# Nanobody substitutions at the interface with a DUF5069 domain-containing protein

## Sequences and site

The target was a DUF5069 domain-containing protein from Hyphomicrobiales, with the sequence: MPKSKAHHIDGAQFRFGLDEVGLSPERFADLFCNGRVKRVHEWLAGELPVPPWVPALLAAMVSPEGRTRAIATAEHLIAAGASSGSARESEPAAPPAAPRPPARRTTPPARS

The starting binder was a nanobody (VHH) with the sequence: QLQLVESGGGLVQPGGSLRLSCEASGFTFSSDSMGWYRQAPGKQRELVAIISTVGTPSYADSVKGRFTISRDNAKNTVYLQMNSLRPEDTAIYYCAKLRIIIIHGFNRRDFYWGKGTPVTVSS

This is the structural model for those sequences.
Amino acid sequence: MPKSKAHHIDGAQFRFGLDEVGLSPERFADLFCNGRVKRVHEWLAGELPVPPWVPALLAAMVSPEGRTRAIATAEHLIAAGASSGSARESEPAAPPAAPRPPARRTTPPARS
Amino acid sequence: QLQLVESGGGLVQPGGSLRLSCEASGFTFSSDSMGWYRQAPGKQRELVAIISTVGTPSYADSVKGRFTISRDNAKNTVYLQMNSLRPEDTAIYYCAKLRIIIIHGFNRRDFYWGKGTPVTVSS
């Protein structure tokens, strides 16, 4: 595709966004992509389209306050997953890109 | 207070060169992407070049190979070296402070522009 839609960013714009928030591709992958640094490089190279949540997250990190909160939240979740026992439902190391099965029906309404 | 002051414009013959400067104050210069835009009479303002916070440039196709954007964060200054100038490059050139991430809001509220420096390329 010669160009993306008006509401998408391309790899060059993604690179500028990372520069603006002070994150390397590797750090961004670790914080927000389960360590999938290869995927982040594919976005940067234009081999895959940048998903819409990426520019939204970067936009939230434009302010120093938003940046601090986003990074702290990601670090907290990583640490909580690493420290939890089985009771906390450990995160899969690398979930597949494919849709996840789980359309599990919710349990019946709570009886209080 | 936020200020962007452009300088270096003037009259030059085709094939000539000019170097534009933009001194910035009133914000943390190193935290923003910077750019040069231009507006010719009767035309809409258009992007010429942008440079990231760490110095990565990007150019409009019409100026690639002829113009070079650079920044000096120690001097809070962004430059545009314009070589091989053509009559089509005649315009008022504006320095801009911008955030690429907020592309949807770049229109009017999210930009700050200097006053511009005029460049005329004619025989």
């Amino acid at each position: 595709m010669p160009k993306s839609k008006a509401h998408h960013i391309d790899g060059a714009q993604f690179r500028f966004g990372l520069d603006e928030v002070g994150l390397s591709p590797e750090r961004f992958a670790d914080l927000f992509c389960n360590g999938r640094v290869k995927r982040v490089h594919e976005w940067l190279a234009g081999e895959l389209p940048v998903p819409p949540w990426v520019p939204a997250l970067l936009a939230a990190m434009v302010s120093p306050e938003g940046r601090t909160r986003a990074i702290a939240t990601a670090e907290h979740l990583i640490a909580a997953g690493a420290s939890s026992g089985s009771a906390r439902e450990s995160e899969p190391a690398a979930p597949p890109a494919a849709p996840r099965p789980p359309a599990r029906r919710t349990t019946p309404p709570a009886r209080s | 207070q936020l200020q962007l002051v452009e300088s270096g414009g003037g009259l030059v013959q085709p094939g000539g060169s000019l170097r534009l400067s933009c001194e910035a104050s009133g914000f943390t210069f190193s935290s923003d992407s910077m750019g040069w835009y231009r507006q010719a009479p009767g035309k809409q303002r258009e992007l010429v070049a942008i440079i990231s916070t760490v110095g990565t440039p990007s150019y409009a196709d019409s100026v690639k190979g002829r113009f070079t954007i650079s920044r000096d964060n120690a001097k809070n200054t962004v430059y545009l070296q314009m070589n091989s100038l053509r009559p089509e490059d005649t315009a008022i050139y504006y320095c801009a402070k911008l955030r690429i991430i907020i592309i949807h809001g770049f229109n009017r509220r999210d930009f700050y522009w200097g006053k511009g420096t005029p460049v005329t390329v004619s025989s």

The site comprised target residues Ala12, Gln13, Arg15, Phe16, Gly17, Asp19, Glu20, Pro55, Leu58, Ala59 and Val62 in helices, together with Ile9 and Asp10 in a loop. Every structure was predicted, and every binding outcome was inferred from those predictions rather than measured.

Each mutant was compared with the parent sequence, meaning the best design up to that point. Residues were numbered sequentially along each chain, not by an antibody convention, and all substitutions were in the binder.

## CDR2 and its neighboring loops

The first mutant combined S31A in CDR1 with S52T in CDR2. The starting nanobody could not be placed reliably on the target, so neither serine had assignable contacts. The pair was disfavored by the calculation. Placement remained uncertain, and the effect of removing a hydroxyl at position 31 could not be separated from that of adding a methyl at position 52.

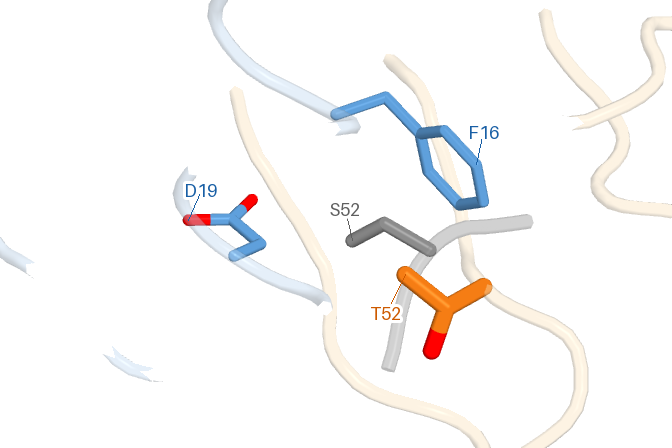
S52T is shown with target Phe16 and Asp19, with the old side chain in gray, the new one in orange and target residues in blue. Each close-up shows one of several predicted models, with close polar atoms joined by dashes; some don't hold up in repeat predictions, and the text doesn't count them.

V54G removed the side chain of a CDR2 valine whose partners were likewise unknown. The calculation disfavored this mutant, which also lacked a dependable orientation on the target. Glycine offers less nonpolar surface and loosens the backbone, either of which may have contributed.

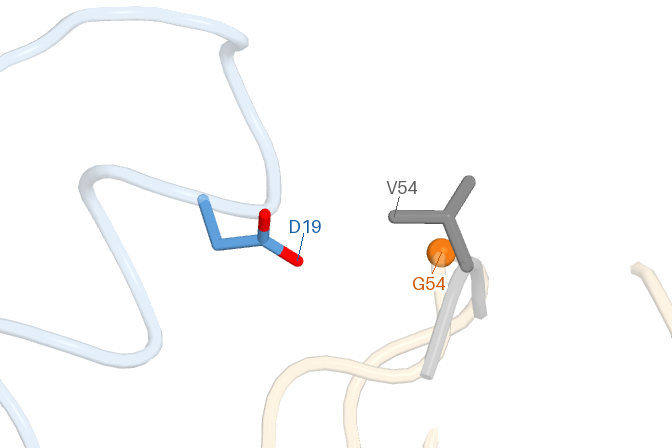
V54G is shown with target Asp19, with the parent binder superimposed on the mutant's pose.

S31G was paired with S52T, changing the same two serines of unknown contacts as in the first mutant. This combination was disfavored, and its predicted complex was too uncertain to suggest a cause. The shared threonine was a possible source of both results, but it was never tested alone.

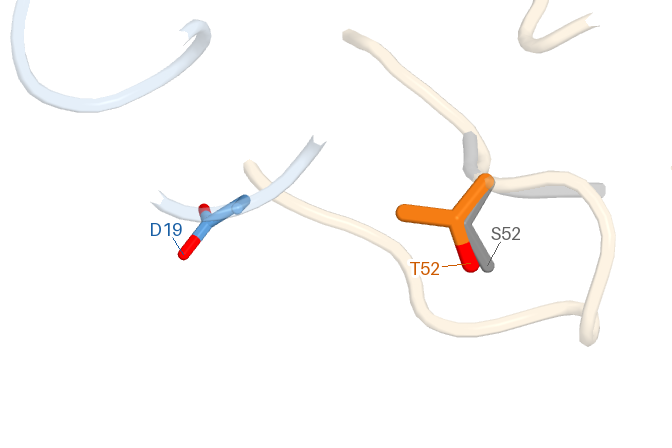
S52T is shown beside target Asp19, with the parent binder overlaid on the mutant's pose.

V54K replaced the CDR2 valine, still without assigned partners, with a long, positively charged side chain. It was disfavored, and no reliable contacts emerged to explain why. Valine thus ranked above both glycine and lysine, possibly reflecting a preference for a compact nonpolar residue.

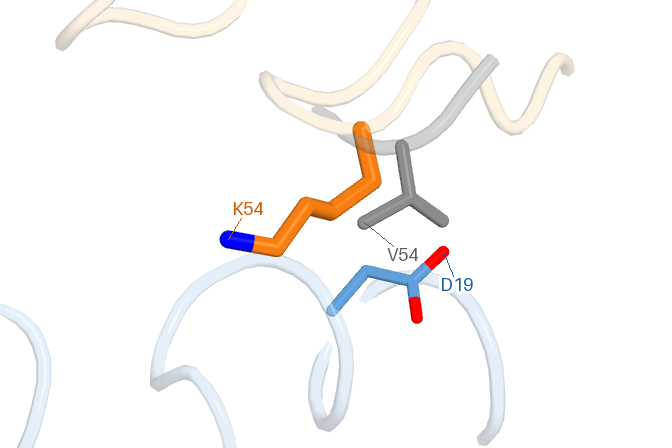
V54K is shown with target Asp19.

S52T was then combined with I103V, which shortened a CDR3 isoleucine by one carbon. Neither original residue had defined contacts. The calculation favored the parent sequence over this mutant, whose position on the target was also unresolved. Every mutant containing Thr52 had now ranked lower, although always alongside another substitution, and the starting nanobody remained the parent sequence.

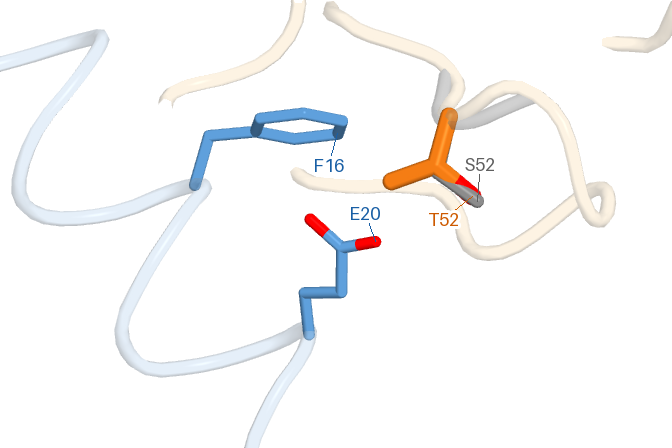
S52T is shown with target Phe16 and Glu20, with the parent binder superimposed on the mutant's pose.

S58L in CDR2 and R108N in CDR3 exchanged a small polar residue for a hydrophobic one and removed a positive charge. No partners could be assigned to the original serine or arginine. The pair was favored by the calculation, and this mutant became the parent sequence.

The nanobody now adopted a well-defined position, with binder Leu58 resting against target Ala12, Gln13 and Phe16. Asn108 made no consistent contact with the target. Leucine plausibly helped by covering a largely nonpolar patch of helix that serine would cover poorly, but a contribution from removing the arginine could not be excluded.

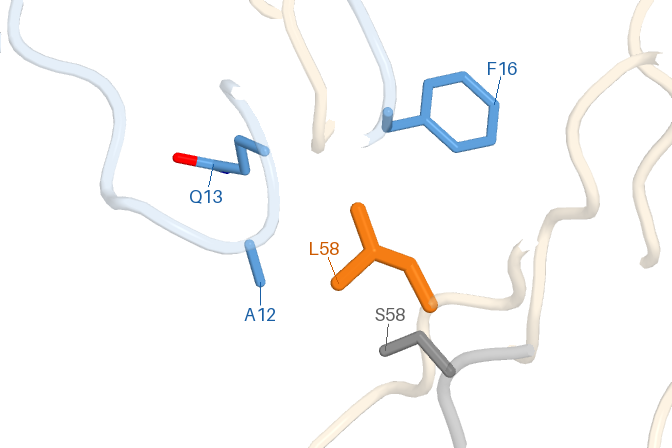
S58L is shown with target Ala12, Gln13 and Phe16.

## Around target Phe16, Asp19 and Glu20

I101F and H104P were introduced together in CDR3. In the parent sequence, Ile101 lay against target Phe16, whereas His104 had no persistent partner. The calculation disfavored the mutant, and the binding orientation became uncertain again. A larger ring may have crowded target Phe16, or proline may have restricted the loop to an unsuitable shape.

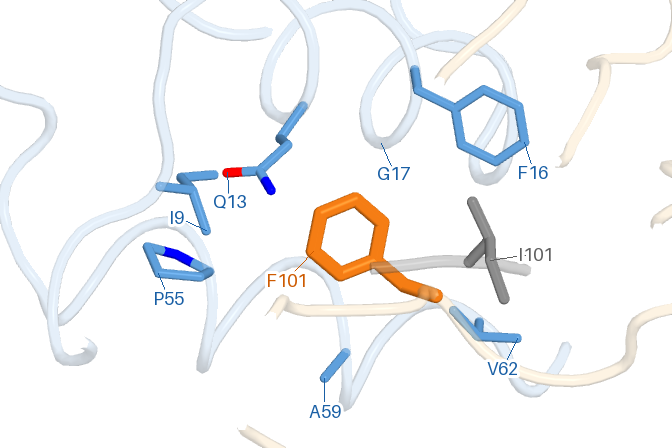
I101F is shown with target Ile9, Gln13, Phe16, Gly17, Pro55, Ala59 and Val62.

The next mutant carried T53K in CDR2 and R99L in CDR3. Thr53 had only grazed target Asp19 and Glu20, and Arg99 had made similarly light contact with target Glu20 and Val62. This pair was disfavored and gave no dependable complex. Lysine near two acidic residues might seem complementary, but the mutant also lost an arginine near one of them, and the two effects were not separable.

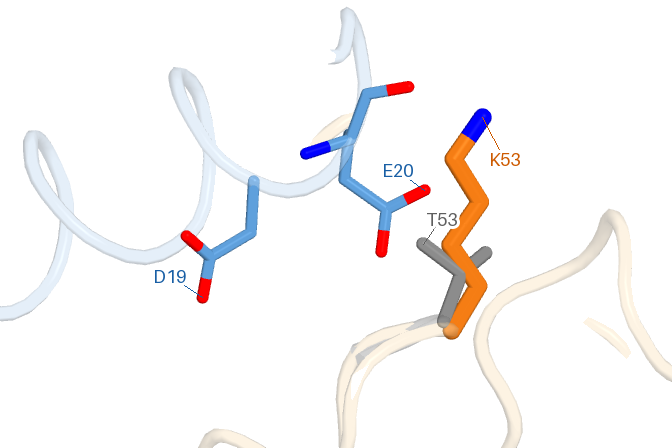
T53K is shown with target Asp19 and Glu20, with the mutant overlaid on the parent's pose.

S52I placed a branched hydrocarbon where serine had contacted target Phe16 and Asp19 and formed a hydrogen bond to Asp19. It was strongly disfavored by the calculation, and the nanobody could no longer be positioned reliably. The isoleucine side chain cannot donate a hydrogen bond, so the substitution probably deprived the carboxylate of a partner while adding bulk in a confined space.

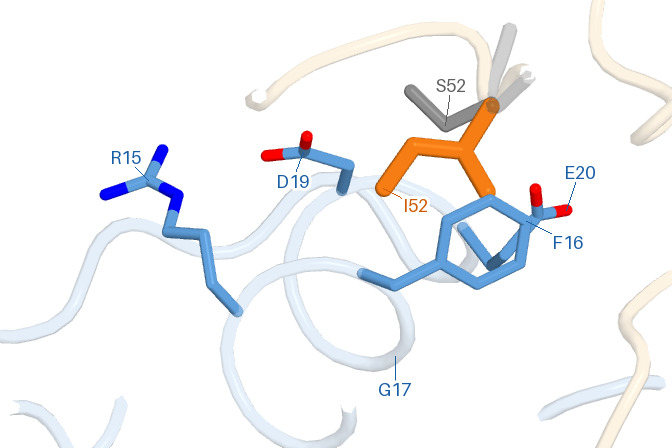
S52I is shown with target Arg15, Phe16, Gly17, Asp19 and Glu20, with the mutant superimposed on the parent's pose.

S33Y in CDR1 and I50L in CDR2 changed two residues that both bordered the ring of target Phe16. The calculation disfavored the combination by a wide margin. No trustworthy contacts remained to show why. Tyrosine may have been too large for the space occupied by serine, and the different branching of leucine may also have disturbed the fit.

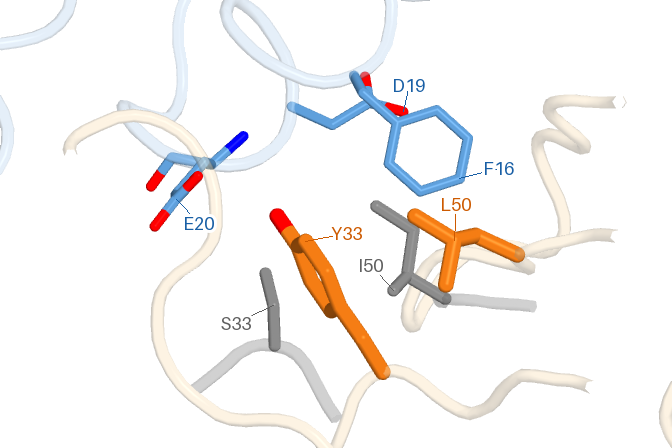
S33Y and I50L are shown with target Phe16, Asp19 and Glu20.

## The flanks of CDR3

F111A removed an aromatic ring near the end of CDR3, where Phe111 had made no sustained contact with the target. This substitution was strongly favored and was carried forward in the parent sequence. Ala111 did not engage the target either, so direct contacts did not explain the gain. One possibility was that the smaller residue let CDR3 settle more readily into its binding conformation.

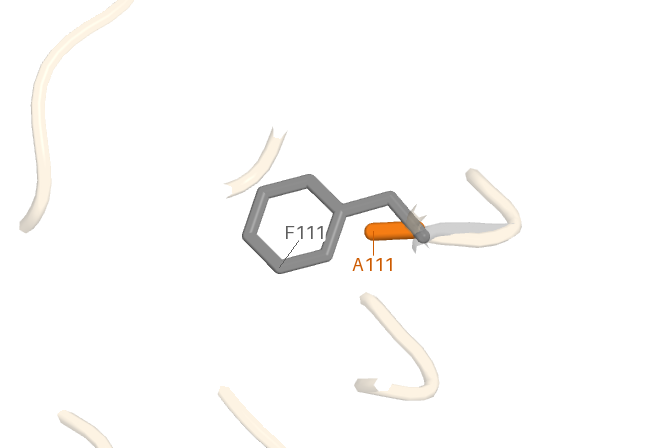
F111A is shown with the parent binder overlaid on the mutant's pose and no target residue near enough to be drawn.

I100Y introduced an aromatic side chain in place of an isoleucine that had leaned on target Val62. The calculation favored the mutant, making it the new parent sequence. Tyr100 kept the contact with target Val62 and also lay against target Glu20, while neighboring binder Ile101 gave up its packing against that glutamate. With a broad ring and a polar tip, tyrosine may have better suited this boundary between nonpolar and charged surface.

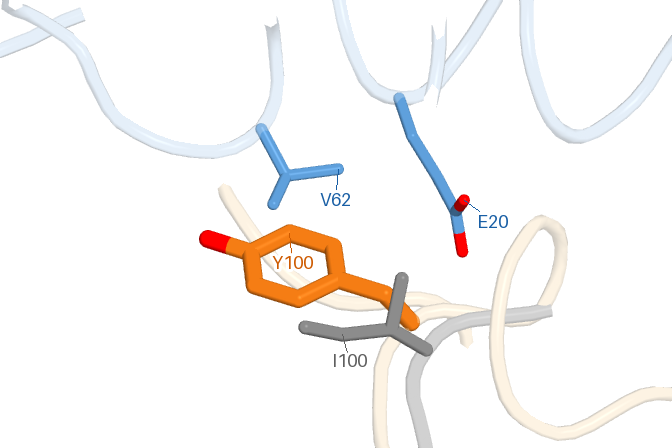
I100Y is shown with target Glu20 and Val62.

## CDR2 opposite target Asp19

S52G removed the serine side chain that sat against target Phe16 and was hydrogen-bonded to target Asp19. The mutant was strongly disfavored. Gly52 made only glancing contact with target Phe16 and Glu20, and the bond to Asp19 was gone.

The surrounding contacts also changed. Binder Thr53 exchanged its hydrogen bond to the backbone of target Asp19 for bonds to target Glu20, and binder Thr56 came against target Phe16. Binder Tyr100 lost its packing against target Glu20 and Val62. The new interactions apparently did not compensate for the arrangement that serine had supported.

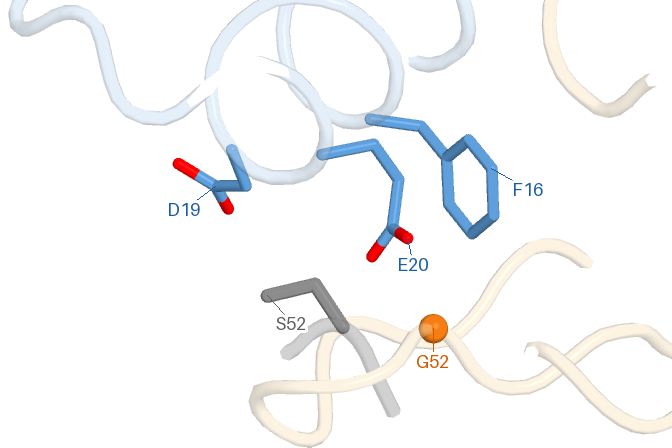
S52G is shown with target Phe16, Asp19 and Glu20.

S52L put a larger, nonpolar residue at the same position beside target Phe16 and Asp19. The calculation heavily disfavored it, and no reliable orientation was obtained. Serine had therefore ranked far above glycine, isoleucine and leucine in single substitutions, suggesting a need for both small size and a hydroxyl. The earlier threonine mutants were compatible with there being little room even for an extra methyl, although they did not establish it.

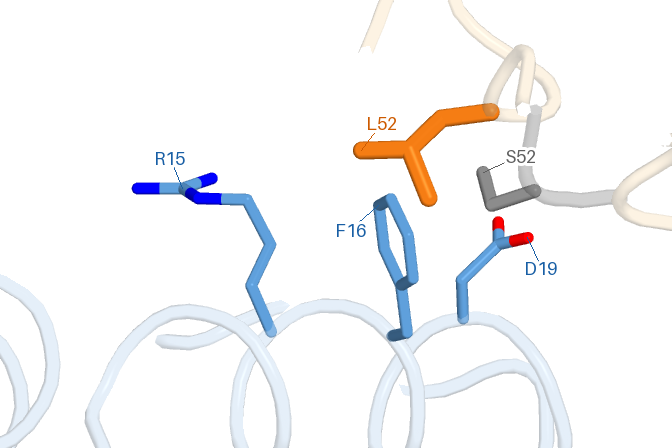
S52L is shown with target Arg15, Phe16 and Asp19.

## Nonpolar contacts across the target helices

I102F and I103F enlarged adjacent CDR3 residues. Ile102 had nestled against target Gly17, Pro55 and Leu58 while its backbone formed hydrogen bonds to target Gln13 and Glu20, and Ile103 had contacted target Ala59. The double mutant was strongly disfavored by the calculation.

Phe102 retained the nonpolar contacts and extended to target Ala59 and Val62, but Phe103 had no stable partner. The backbones of binder residues 101 and 102 both lost their hydrogen bonds to target Glu20. The added bulk may have displaced the loop enough to outweigh the wider packing, although neither ring was tested separately.

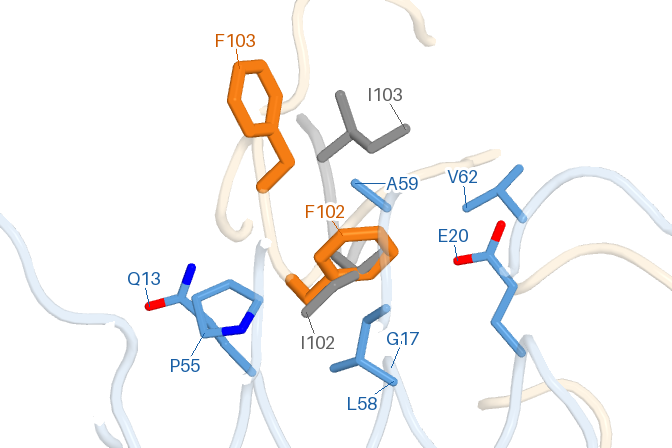
I102F and I103F are shown with target Gln13, Gly17, Glu20, Pro55, Leu58, Ala59 and Val62.

L58P and Y100V altered binder Leu58, which at this stage contacted target Phe16, and Tyr100, which spanned target Glu20 and Val62. The calculation greatly favored the parent sequence, and the mutant's placement was uncertain. Both replacements offered less surface for packing, and proline could also have distorted the CDR2 backbone. Their individual contributions remained unknown.

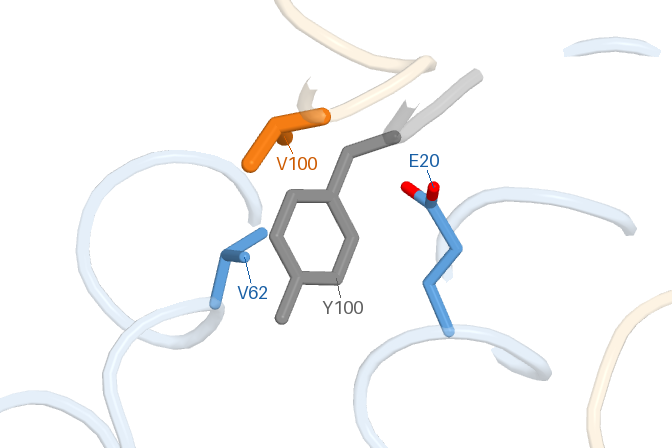
Y100V is shown with target Glu20 and Val62.

I102N substituted a polar amide for the hydrocarbon that lay against target Gly17, Pro55 and Leu58. It was disfavored by a large margin. Asn102 made no lasting contact, and the nanobody shifted on the target. Binder Ser33 gained a hydrogen bond to target Glu20 and binder Leu58 reached target Ala12 and Gln13, but binder Ser52 and Thr53 lost their bonds to target Asp19. These changes outside CDR3 suggested that the hydrophobic fit of Ile102 helped to orient the entire binder.

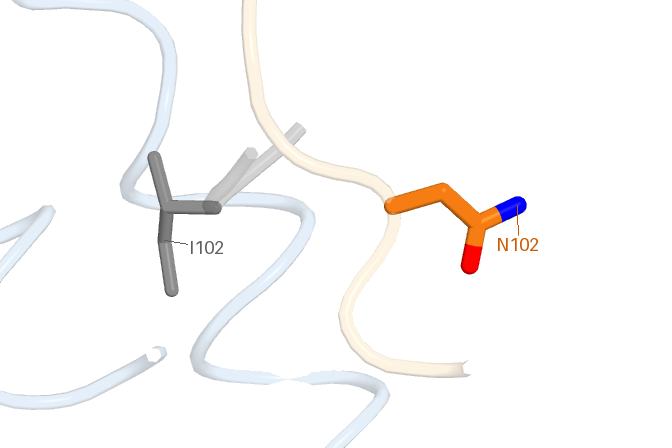
I102N is shown with the parent binder superimposed on the mutant's pose and no target residue within drawing range.

I50L, this time alone, moved the branch point of a side chain that abutted target Phe16. The calculation strongly disfavored it. Leu50 still contacted that ring, which binder Ser33 now touched as well, and binder Tyr100 traded its packing against target Glu20 for a backbone hydrogen bond. These modest changes did not readily explain so large an effect, although the shape of isoleucine may have mattered. The result also suggested that I50L could have contributed to the low rank of the earlier mutant containing S33Y.

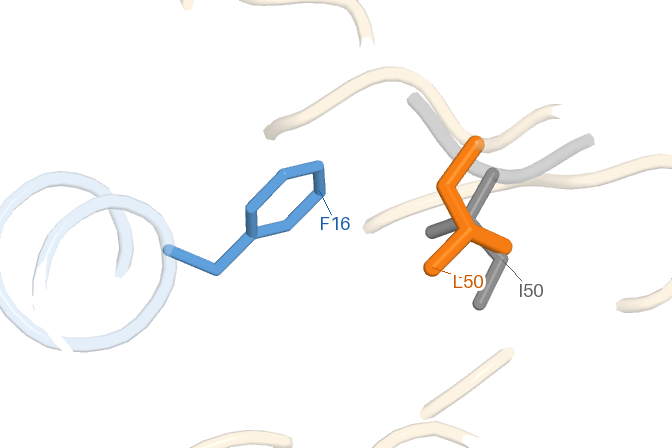
I50L is shown with target Phe16.

## The whole interface

The best-ranked design carried S58L, I100Y, R108N and F111A, and the calculation strongly favored it over the starting nanobody. Its interface was predicted with confidence, and its sequence was: QLQLVESGGGLVQPGGSLRLSCEASGFTFSSDSMGWYRQAPGKQRELVAIISTVGTPLYADSVKGRFTISRDNAKNTVYLQMNSLRPEDTAIYYCAKLRYIIIHGFNNRDAYWGKGTPVTVSS

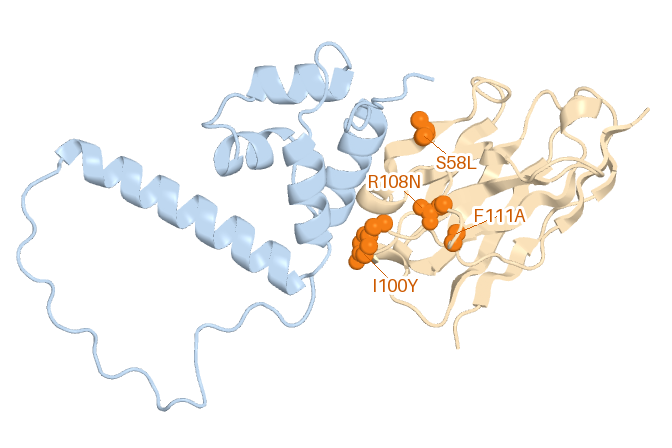
The final complex is shown with the target in pale blue, the binder in pale orange and the side chains that differ from the start as orange spheres.

The predictions favored a binder that surrounded target Phe16 with nonpolar side chains, supplied here by Ile50, Leu58, Ile101 and Phe106. Beside this cluster, target Asp19 was met by small hydroxyl-bearing residues. Binder Ser52 and Thr56 formed hydrogen bonds to it, Thr53 bonded to its backbone, and Val54 lay alongside.

In CDR3, the favored arrangement let the backbones of Ile101 and Ile102 bond to target Gln13 and Glu20. The Ile102 side chain fitted against target Gly17, Pro55 and Leu58, and Ile103 covered target Ala59. Tyrosine was preferred to isoleucine at position 100, between target Glu20 and Val62, and alanine was much preferred to phenylalanine at position 111 despite making no consistent contact.

The predictions argued most clearly against removing the hydroxyl at binder position 52, placing polar asparagine at position 102, exchanging Ile50 for leucine, or enlarging positions 102 and 103 together. Overall, they favored closely fitting hydrophobic side chains that left the hydrogen bonds to target Gln13, Asp19 and Glu20 intact.